# Editing a nanobody against a Methylococcaceae toxin

The target is a toxin from Methylococcaceae, or possibly one domain of it.

Target sequence: MQPYVLTQLAANDLKDIARYTLGQWGKKQSLQYANLLEKRFQEIADSTVISRSFSNLYPQIRVTHCEHHYIFYVHDEGERPCILAVLHERMDLVSRLPDRLG

Starting nanobody, numbered sequentially along the chain: QVQLVESGGGSVQAGGSLRLSCAASGRTPLIKIMAWFRQAPGKERENVAVIEVFTGNTYYAESVKGRFTISRDNAKNTVYLQMNSLKPEDTAVYYCAAIRLKLADDTDPGEKYYWGQGTQVTVSS

Predicted starting complex, target first:
Amino acid sequence: MQPYVLTQLAANDLKDIARYTLGQWGKKQSLQYANLLEKRFQEIADSTVISRSFSNLYPQIRVTHCEHHYIFYVHDEGERPCILAVLHERMDLVSRLPDRLG
Amino acid sequence: QVQLVESGGGSVQAGGSLRLSCAASGRTPLIKIMAWFRQAPGKERENVAVIEVFTGNTYYAESVKGRFTISRDNAKNTVYLQMNSLKPEDTAVYYCAAIRLKLADDTDPGEKYYWGQGTQVTVSS
């Protein structure tokens, strides 16, 4: 059992990131990038990341940075964290995340 | 999972107002949509109003536009339906509904709806 859960949107983000990094950097570097993201997800589950609140409108959404992406998640007490999205750091996160979540 | 409890229903004369409440509990941080539906006797259940939790966008059935307002209190996980200028044709059982974010490991292909038990609204002439 994974120590975290992905939304379908987050899983799709990871697939897109893998395709992009494979095309730009090749297989070795793409796998290394995926491993860095996976390590950060494990740290989220262990509650060892530095994170911030995304917005006062959504006080349960946390944000942490990994390489060139922001990871958005919720981590209810006693539950596994749920990764909501993994968005590139140069995106307009304020408008993009709410639209993505619907 | 998610449980929804409606309140605020009752009887009112035409032209009057009522405010319905729907309190959500359980795995509420994953709720993306909350909505009101209604079902009049002998009719199919119809969507009345929708609020998108993360965008704040709202949508209304044409029959209630300008009279009904959906709103949400994020701190309480509660959605409201303010019903003004009520008409006898608004008489129905009103249901609260919620849809949560789809997870990568969900076994069901469709979206998961959660429903309240409903609250009666009666508008007399």

All structures and binding effects described here are computed, and only experiments could confirm them.

## p.Lys102Arg

What happens when one positive side chain replaces another in the binder's CDR3? With p.Lys102Arg, predicted binding is essentially unchanged. Lysine rests against target Gln8 and arginine does not, but both keep the backbone-to-backbone hydrogen bond with it, which is probably what matters here. The starting design remains the reference, the best design so far.

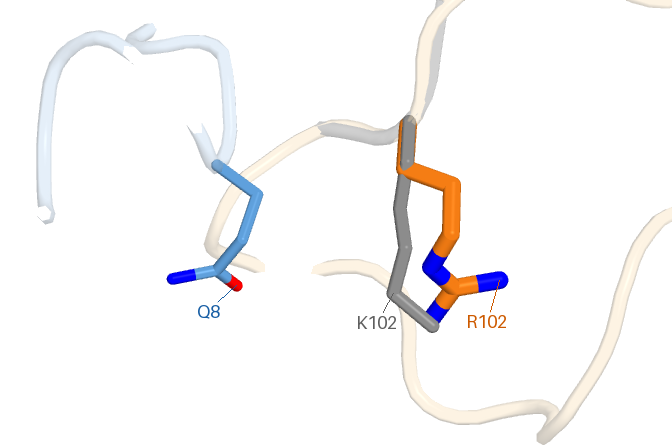
The p.Lys102Arg edit beside target Gln8, with the old side chain in gray, the new one in orange and the target in blue. Only one of the repeated predictions is pictured each time, with dashes for its possible hydrogen bonds; the text goes by what most predictions agree on, which may be fewer bonds.

## p.Thr28Ala

How does p.Thr28Ala, in CDR1, fare? It brings a predicted gain. Neither threonine nor alanine touches the target consistently, so contacts do not explain the result, though alanine might change the shapes the loop prefers. This mutant becomes the reference.

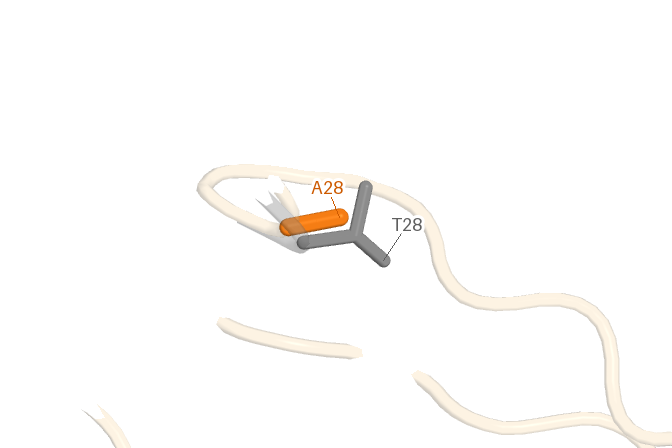
The p.Thr28Ala edit, with no target residue near enough to draw.

## p.Phe54Leu

Can leucine stand in for phenylalanine in CDR2? The p.Phe54Leu mutant is predicted to bind far more weakly. Both residues hydrogen-bond through their backbone to target Tyr58 and nestle against target Tyr58, Pro98 and Leu101. With the partners unchanged, the difference may lie in how well a flat ring fits among them. Phe54 stays.

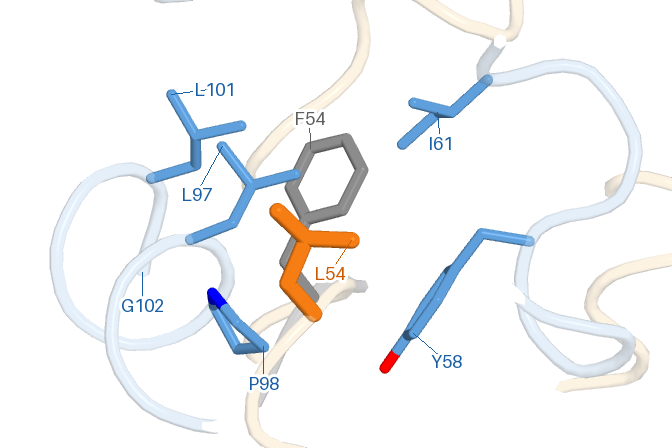
The p.Phe54Leu edit among target Tyr58, Pro98, Leu101 and their neighbours.

## p.Phe54Gly

What if that side chain goes altogether? The result of p.Phe54Gly is a predicted loss. The hydrogen bond to target Tyr58 survives, but the hydrophobic packing disappears. Binder Gly54 and Thr55 now bond backbone to backbone with target Gly102, and binder Glu52 leans on it too. These contacts may explain why glycine costs less than leucine.

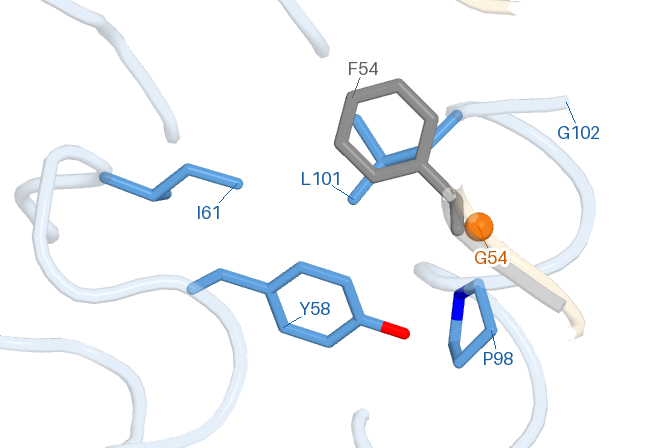
The p.Phe54Gly edit near target Tyr58, Pro98, Leu101 and Gly102.

## p.Leu103Gly

What does the same kind of truncation do in CDR3? By the model, p.Leu103Gly makes the nanobody much less likely to bind. Binder Leu103 lies against target Thr7, whereas the mutant cannot be placed reliably on the target. Glycine removes nonpolar surface and adds flexibility, which could unsettle the backbone pairing on either side. Leu103 is kept.

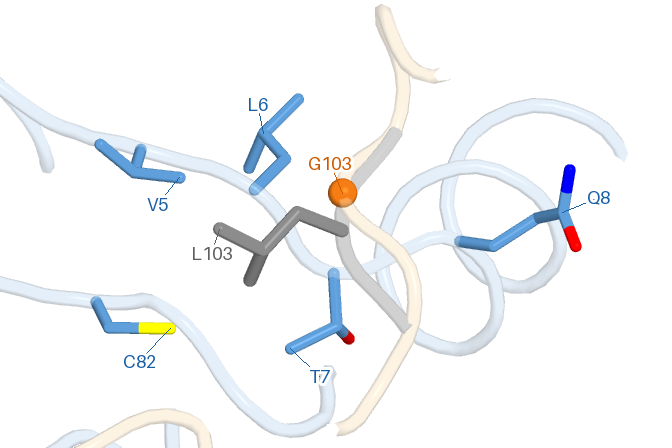
The p.Leu103Gly edit beside target Val5, Leu6, Thr7, Gln8 and Cys82.

## p.Leu30Phe

How does a larger hydrophobic residue do in CDR1? The p.Leu30Phe mutant is predicted to bind more weakly. Leucine sits against target Cys82, and phenylalanine reaches target Val5 as well, but the binder shifts. Its Phe54 picks up target Gln60 and Val74, and its Thr55 meets target Tyr58, while its Pro29 loses target Gln60, Val74 and Asp76. The ring seems to fit only by displacing the loop.

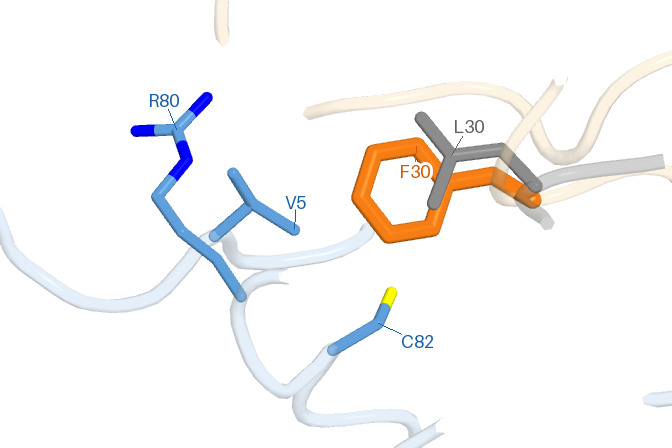
The p.Leu30Phe edit near target Val5, Arg80 and Cys82, with the old binder laid onto the new pose.

## p.Leu30Met

And a flexible, unbranched chain in the same place? For p.Leu30Met, the model predicts a loss. Methionine leaves target Cys82 for the nearby strand residues Val74 and Leu84. It finds nonpolar partners, but apparently fits them less well than leucine fits its own.

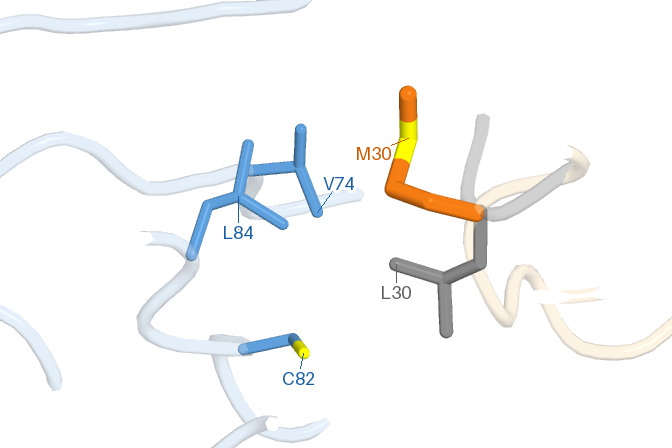
The p.Leu30Met edit with target Val74, Cys82 and Leu84.

## p.Leu30Val

What about a shorter side chain? A large predicted loss follows p.Leu30Val. Valine keeps target Cys82 and adds Val74, but the binder moves, and its Pro29 again comes away from target Gln60, Val74 and Asp76. Reaching the surface with a shorter residue may pull the loop out of position. The reference keeps Leu30.

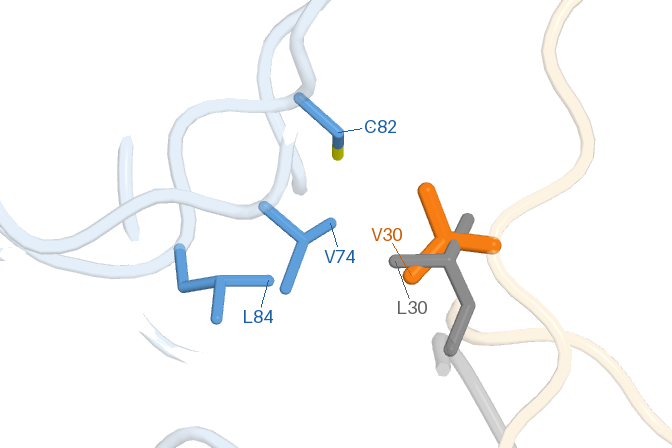
The p.Leu30Val edit against target Val74, Cys82 and Leu84.

## p.Phe54Met

Back in CDR2, how does methionine compare with the ring? With p.Phe54Met, the binder is less likely to bind, by the model. Methionine keeps all of phenylalanine's contacts and adds target Ile61, while the backbone of binder Ala75 gains a hydrogen bond to target Gln60. Extra contacts need not mean a better fit, and a flexible chain may be a poor substitute for a rigid ring.

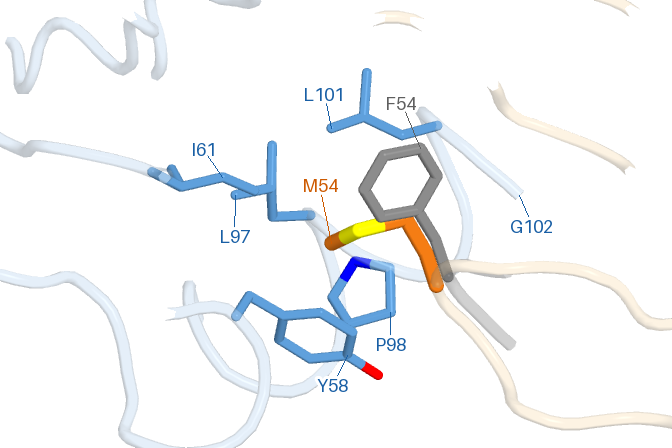
The p.Phe54Met edit among target Tyr58, Ile61, Pro98 and Leu101.

## p.Arg27Lys

Are arginine and lysine interchangeable in CDR1? The p.Arg27Lys edit gives a predicted loss. Arginine lies along target Glu79 and hydrogen-bonds to the backbone of target Arg80. Lysine stays on Glu79 and forms a salt bridge with it, but gives up the backbone bond. Positive charge alone does not seem to be enough, and Arg27 stays.

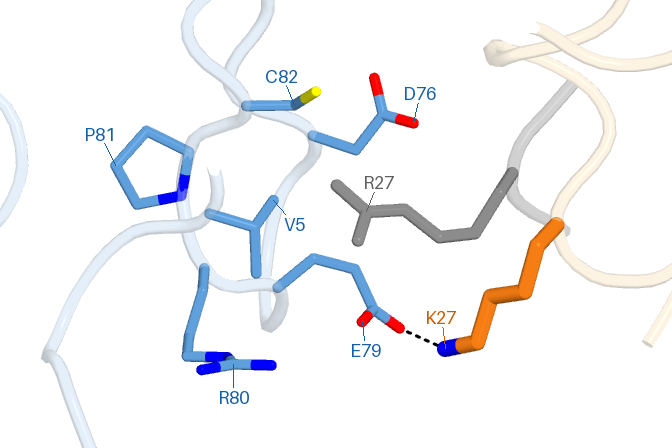
The p.Arg27Lys edit near target Asp76, Glu79 and Arg80.

## p.Gly26Leu

What comes of adding a side chain at the edge of CDR1? The p.Gly26Leu mutant is expected to bind more weakly. Glycine only grazes target Asp76, leucine only grazes target Glu79, and binder Pro29 loses touch with target Gln60. Leucine gains little beside these acidic residues and may restrict a backbone shape that glycine allows. It is not carried forward.

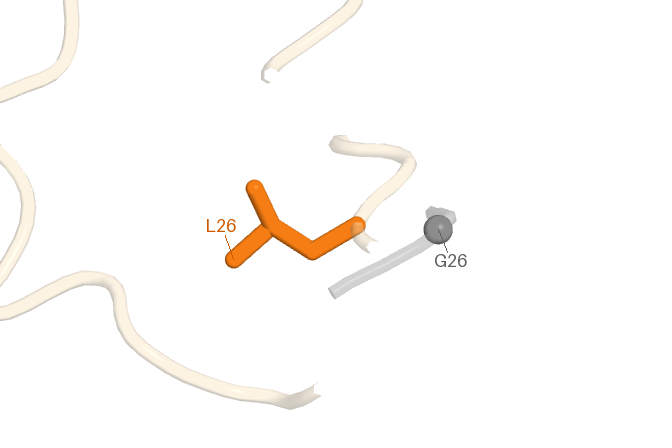
The p.Gly26Leu edit, with no target residue within drawing range.

## p.Leu30Ile

How much does it matter where a side chain branches? With p.Leu30Ile, the nanobody is predicted to bind far more weakly. In place of leucine's contact with target Cys82, the model finds no convincing arrangement of the complex. Isoleucine and valine both branch next to the backbone and both do worst here, which suggests that shape matters more than hydrophobicity alone.

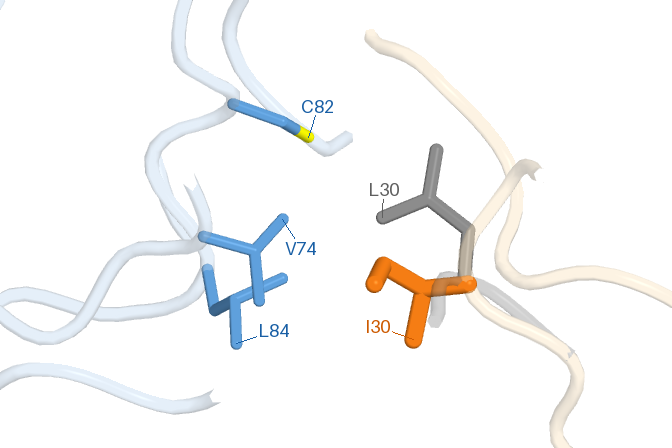
The p.Leu30Ile edit alongside target Val74, Cys82 and Leu84.

## p.Phe54Val

How does a compact, branched residue fare in CDR2? The model makes p.Phe54Val much less likely to bind. Phenylalanine spans target Tyr58, Pro98 and Leu101, but with valine the docking becomes uncertain. Valine may be too short to cover that patch while lacking glycine's freedom to find other contacts.

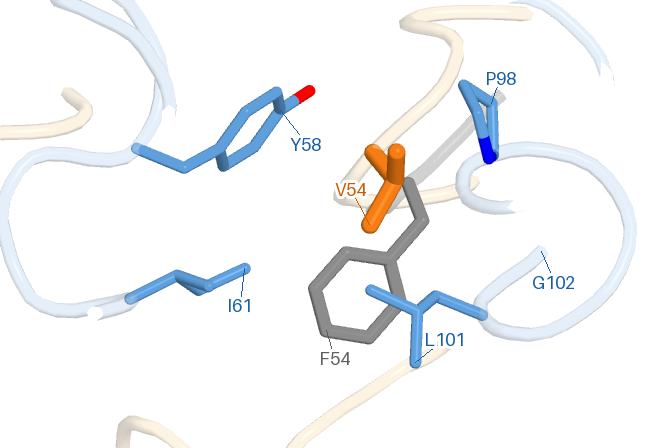
The p.Phe54Val edit near target Tyr58, Ile61, Pro98 and Leu101.

## p.Phe54Gln

And a longer, polar residue there? For p.Phe54Gln, the predicted loss is large. No dependable binding position emerges, so there are no new contacts to compare with those of the ring. An amide is plausibly a poor match for the largely nonpolar patch around target Pro98 and Leu101. The reference retains Phe54.

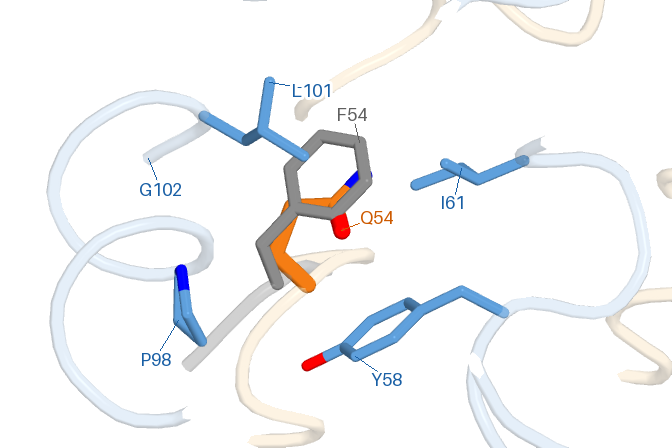
The p.Phe54Gln edit facing target Tyr58, Pro98 and Leu101.

## p.Pro109Gly

What is the effect of loosening the later part of CDR3? The p.Pro109Gly mutant is about as likely to bind as the reference, by the model. Neither residue makes lasting contact with the target, and proline's rigidity appears dispensable here. The reference is unchanged.

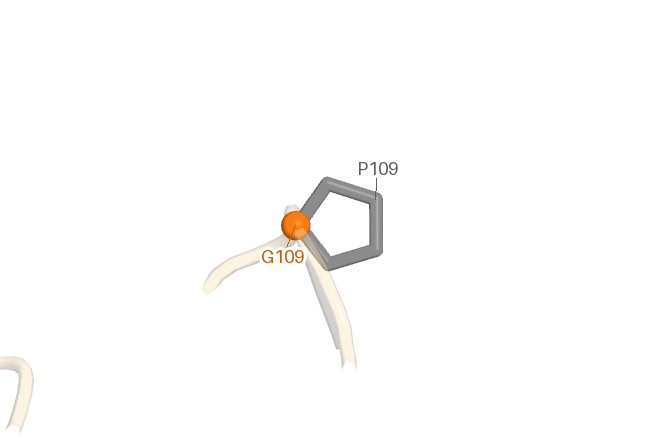
The p.Pro109Gly edit, with no target residue close enough to show.

## p.Glu52Arg

What does reversing a charge in CDR2 do? The p.Glu52Arg edit produces a large predicted gain. Glutamate and arginine both merely brush target Gly102, so direct contacts do not account for it. Gly102 ends the modelled chain, and its terminal carboxylate, along with nearby target Asp99, could favor a positive neighbour over a negative one. That remains an inference. Arg52 joins Ala28 in the reference.

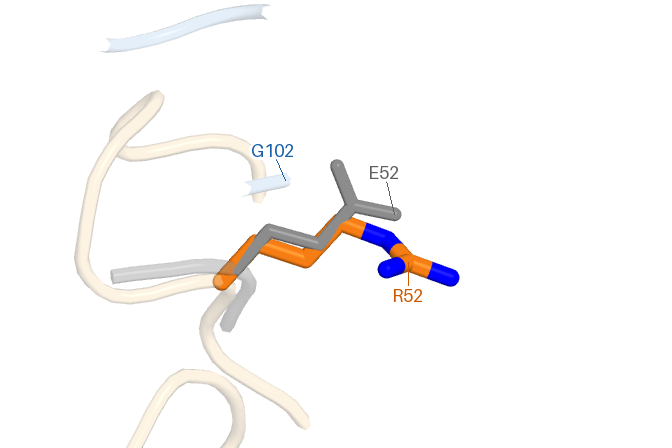
The p.Glu52Arg edit beside target Gly102.

## p.Arg27Trp

How does an aromatic residue compare with arginine in CDR1? Predicted binding holds about level with p.Arg27Trp. The hydrogen bond to the backbone of target Arg80 goes, tryptophan settles against target Val5, and the backbone of binder Asn74 bonds to target Gln60. These contacts may offset the lost one in a way that lysine's salt bridge does not. Arg27 remains in the reference.

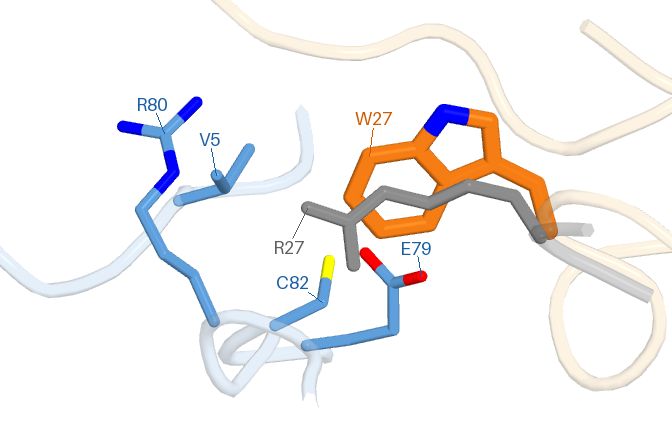
The p.Arg27Trp edit near target Val5, Glu79, Arg80 and Cys82.

## p.Asp105Glu

What follows from lengthening an acidic side chain in CDR3? With p.Asp105Glu, the model predicts no real change. Aspartate has no persistent target contact, whereas glutamate reaches target Val5 and forms a salt bridge with target Arg80. The cost of shedding water and ordering a longer chain may cancel the benefit. The edit is left behind.

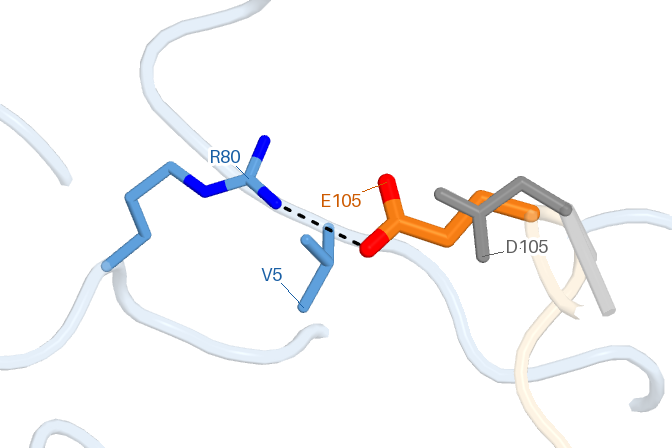
The p.Asp105Glu edit with target Val5 and Arg80.

## p.Pro29Ser

What happens when serine replaces the proline in CDR1? The p.Pro29Ser mutant is predicted to bind more tightly. Proline rests on target Gln60, Val74 and Asp76. Serine keeps Val74 and hydrogen-bonds to Asp76 through both its backbone and its side chain, while the backbone of binder Asn74 bonds to target Gln60. Proline has neither a backbone NH nor a hydroxyl to offer a carboxylate, which probably explains the advantage. This mutant becomes the reference.

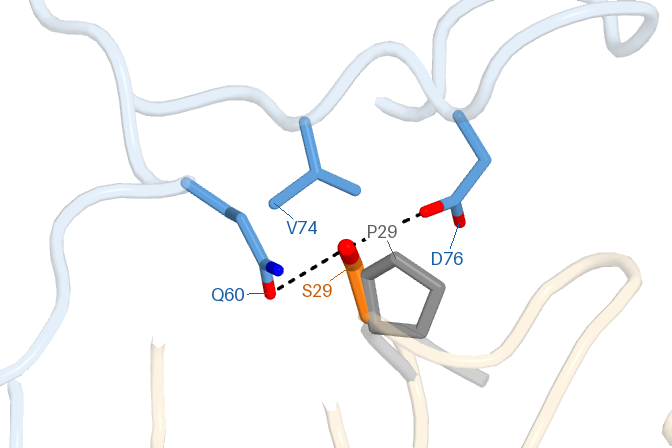
The p.Pro29Ser edit with target Gln60, Val74 and Asp76.

## The resulting design

The best design overall carries p.Thr28Ala, p.Pro29Ser and p.Glu52Arg. It is predicted to bind much more tightly than the starting nanobody, and its interface is modelled with confidence.

Final sequence: QVQLVESGGGSVQAGGSLRLSCAASGRASLIKIMAWFRQAPGKERENVAVIRVFTGNTYYAESVKGRFTISRDNAKNTVYLQMNSLKPEDTAVYYCAAIRLKLADDTDPGEKYYWGQGTQVTVSS

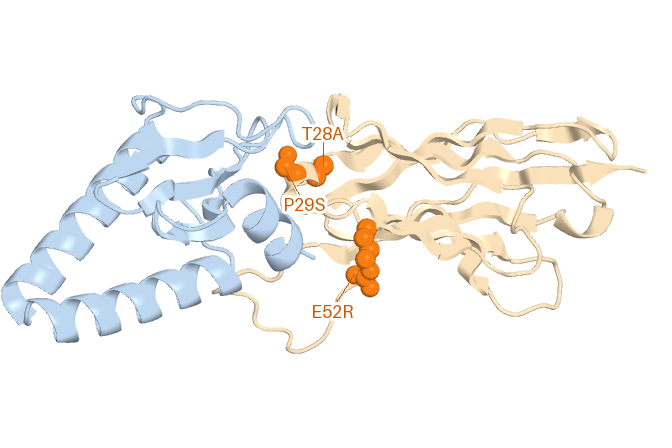
The whole final complex, with the target in pale blue, the binder in pale orange and the side chains that differ from the start as orange spheres.

## What this target wants from a binder

In CDR2, the predictions favor phenylalanine at binder position 54, set against target Tyr58, Pro98 and Leu101. Every replacement tried is a predicted loss, though none is aromatic. At binder position 52, near the target's chain end, they strongly prefer arginine to glutamate, a preference that might not hold if the natural chain continues.

In CDR1, they favor leucine at position 30 against target Cys82, and small residues that can hydrogen-bond to target Asp76. Ser29 does so, as does the backbone of Ala28 in the final complex. Position 27 accepts arginine or tryptophan better than lysine, and position 26 prefers glycine to leucine.

In CDR3, they favor keeping binder Leu103 against target Val5 and Thr7, flanked by backbone bonds from binder Lys102 to target Gln8 and from binder Ala104 to target Leu6. Binder Leu101 and the framework residues Asn74 and Asn77 also meet the target, but their importance is untested.

Above all, the predictions warn against valine or isoleucine at binder position 30, leucine, valine or glutamine at 54, and glycine at 103. They also caution against judging a mutant by added contacts, since a new salt bridge or extra packing can come with no predicted gain.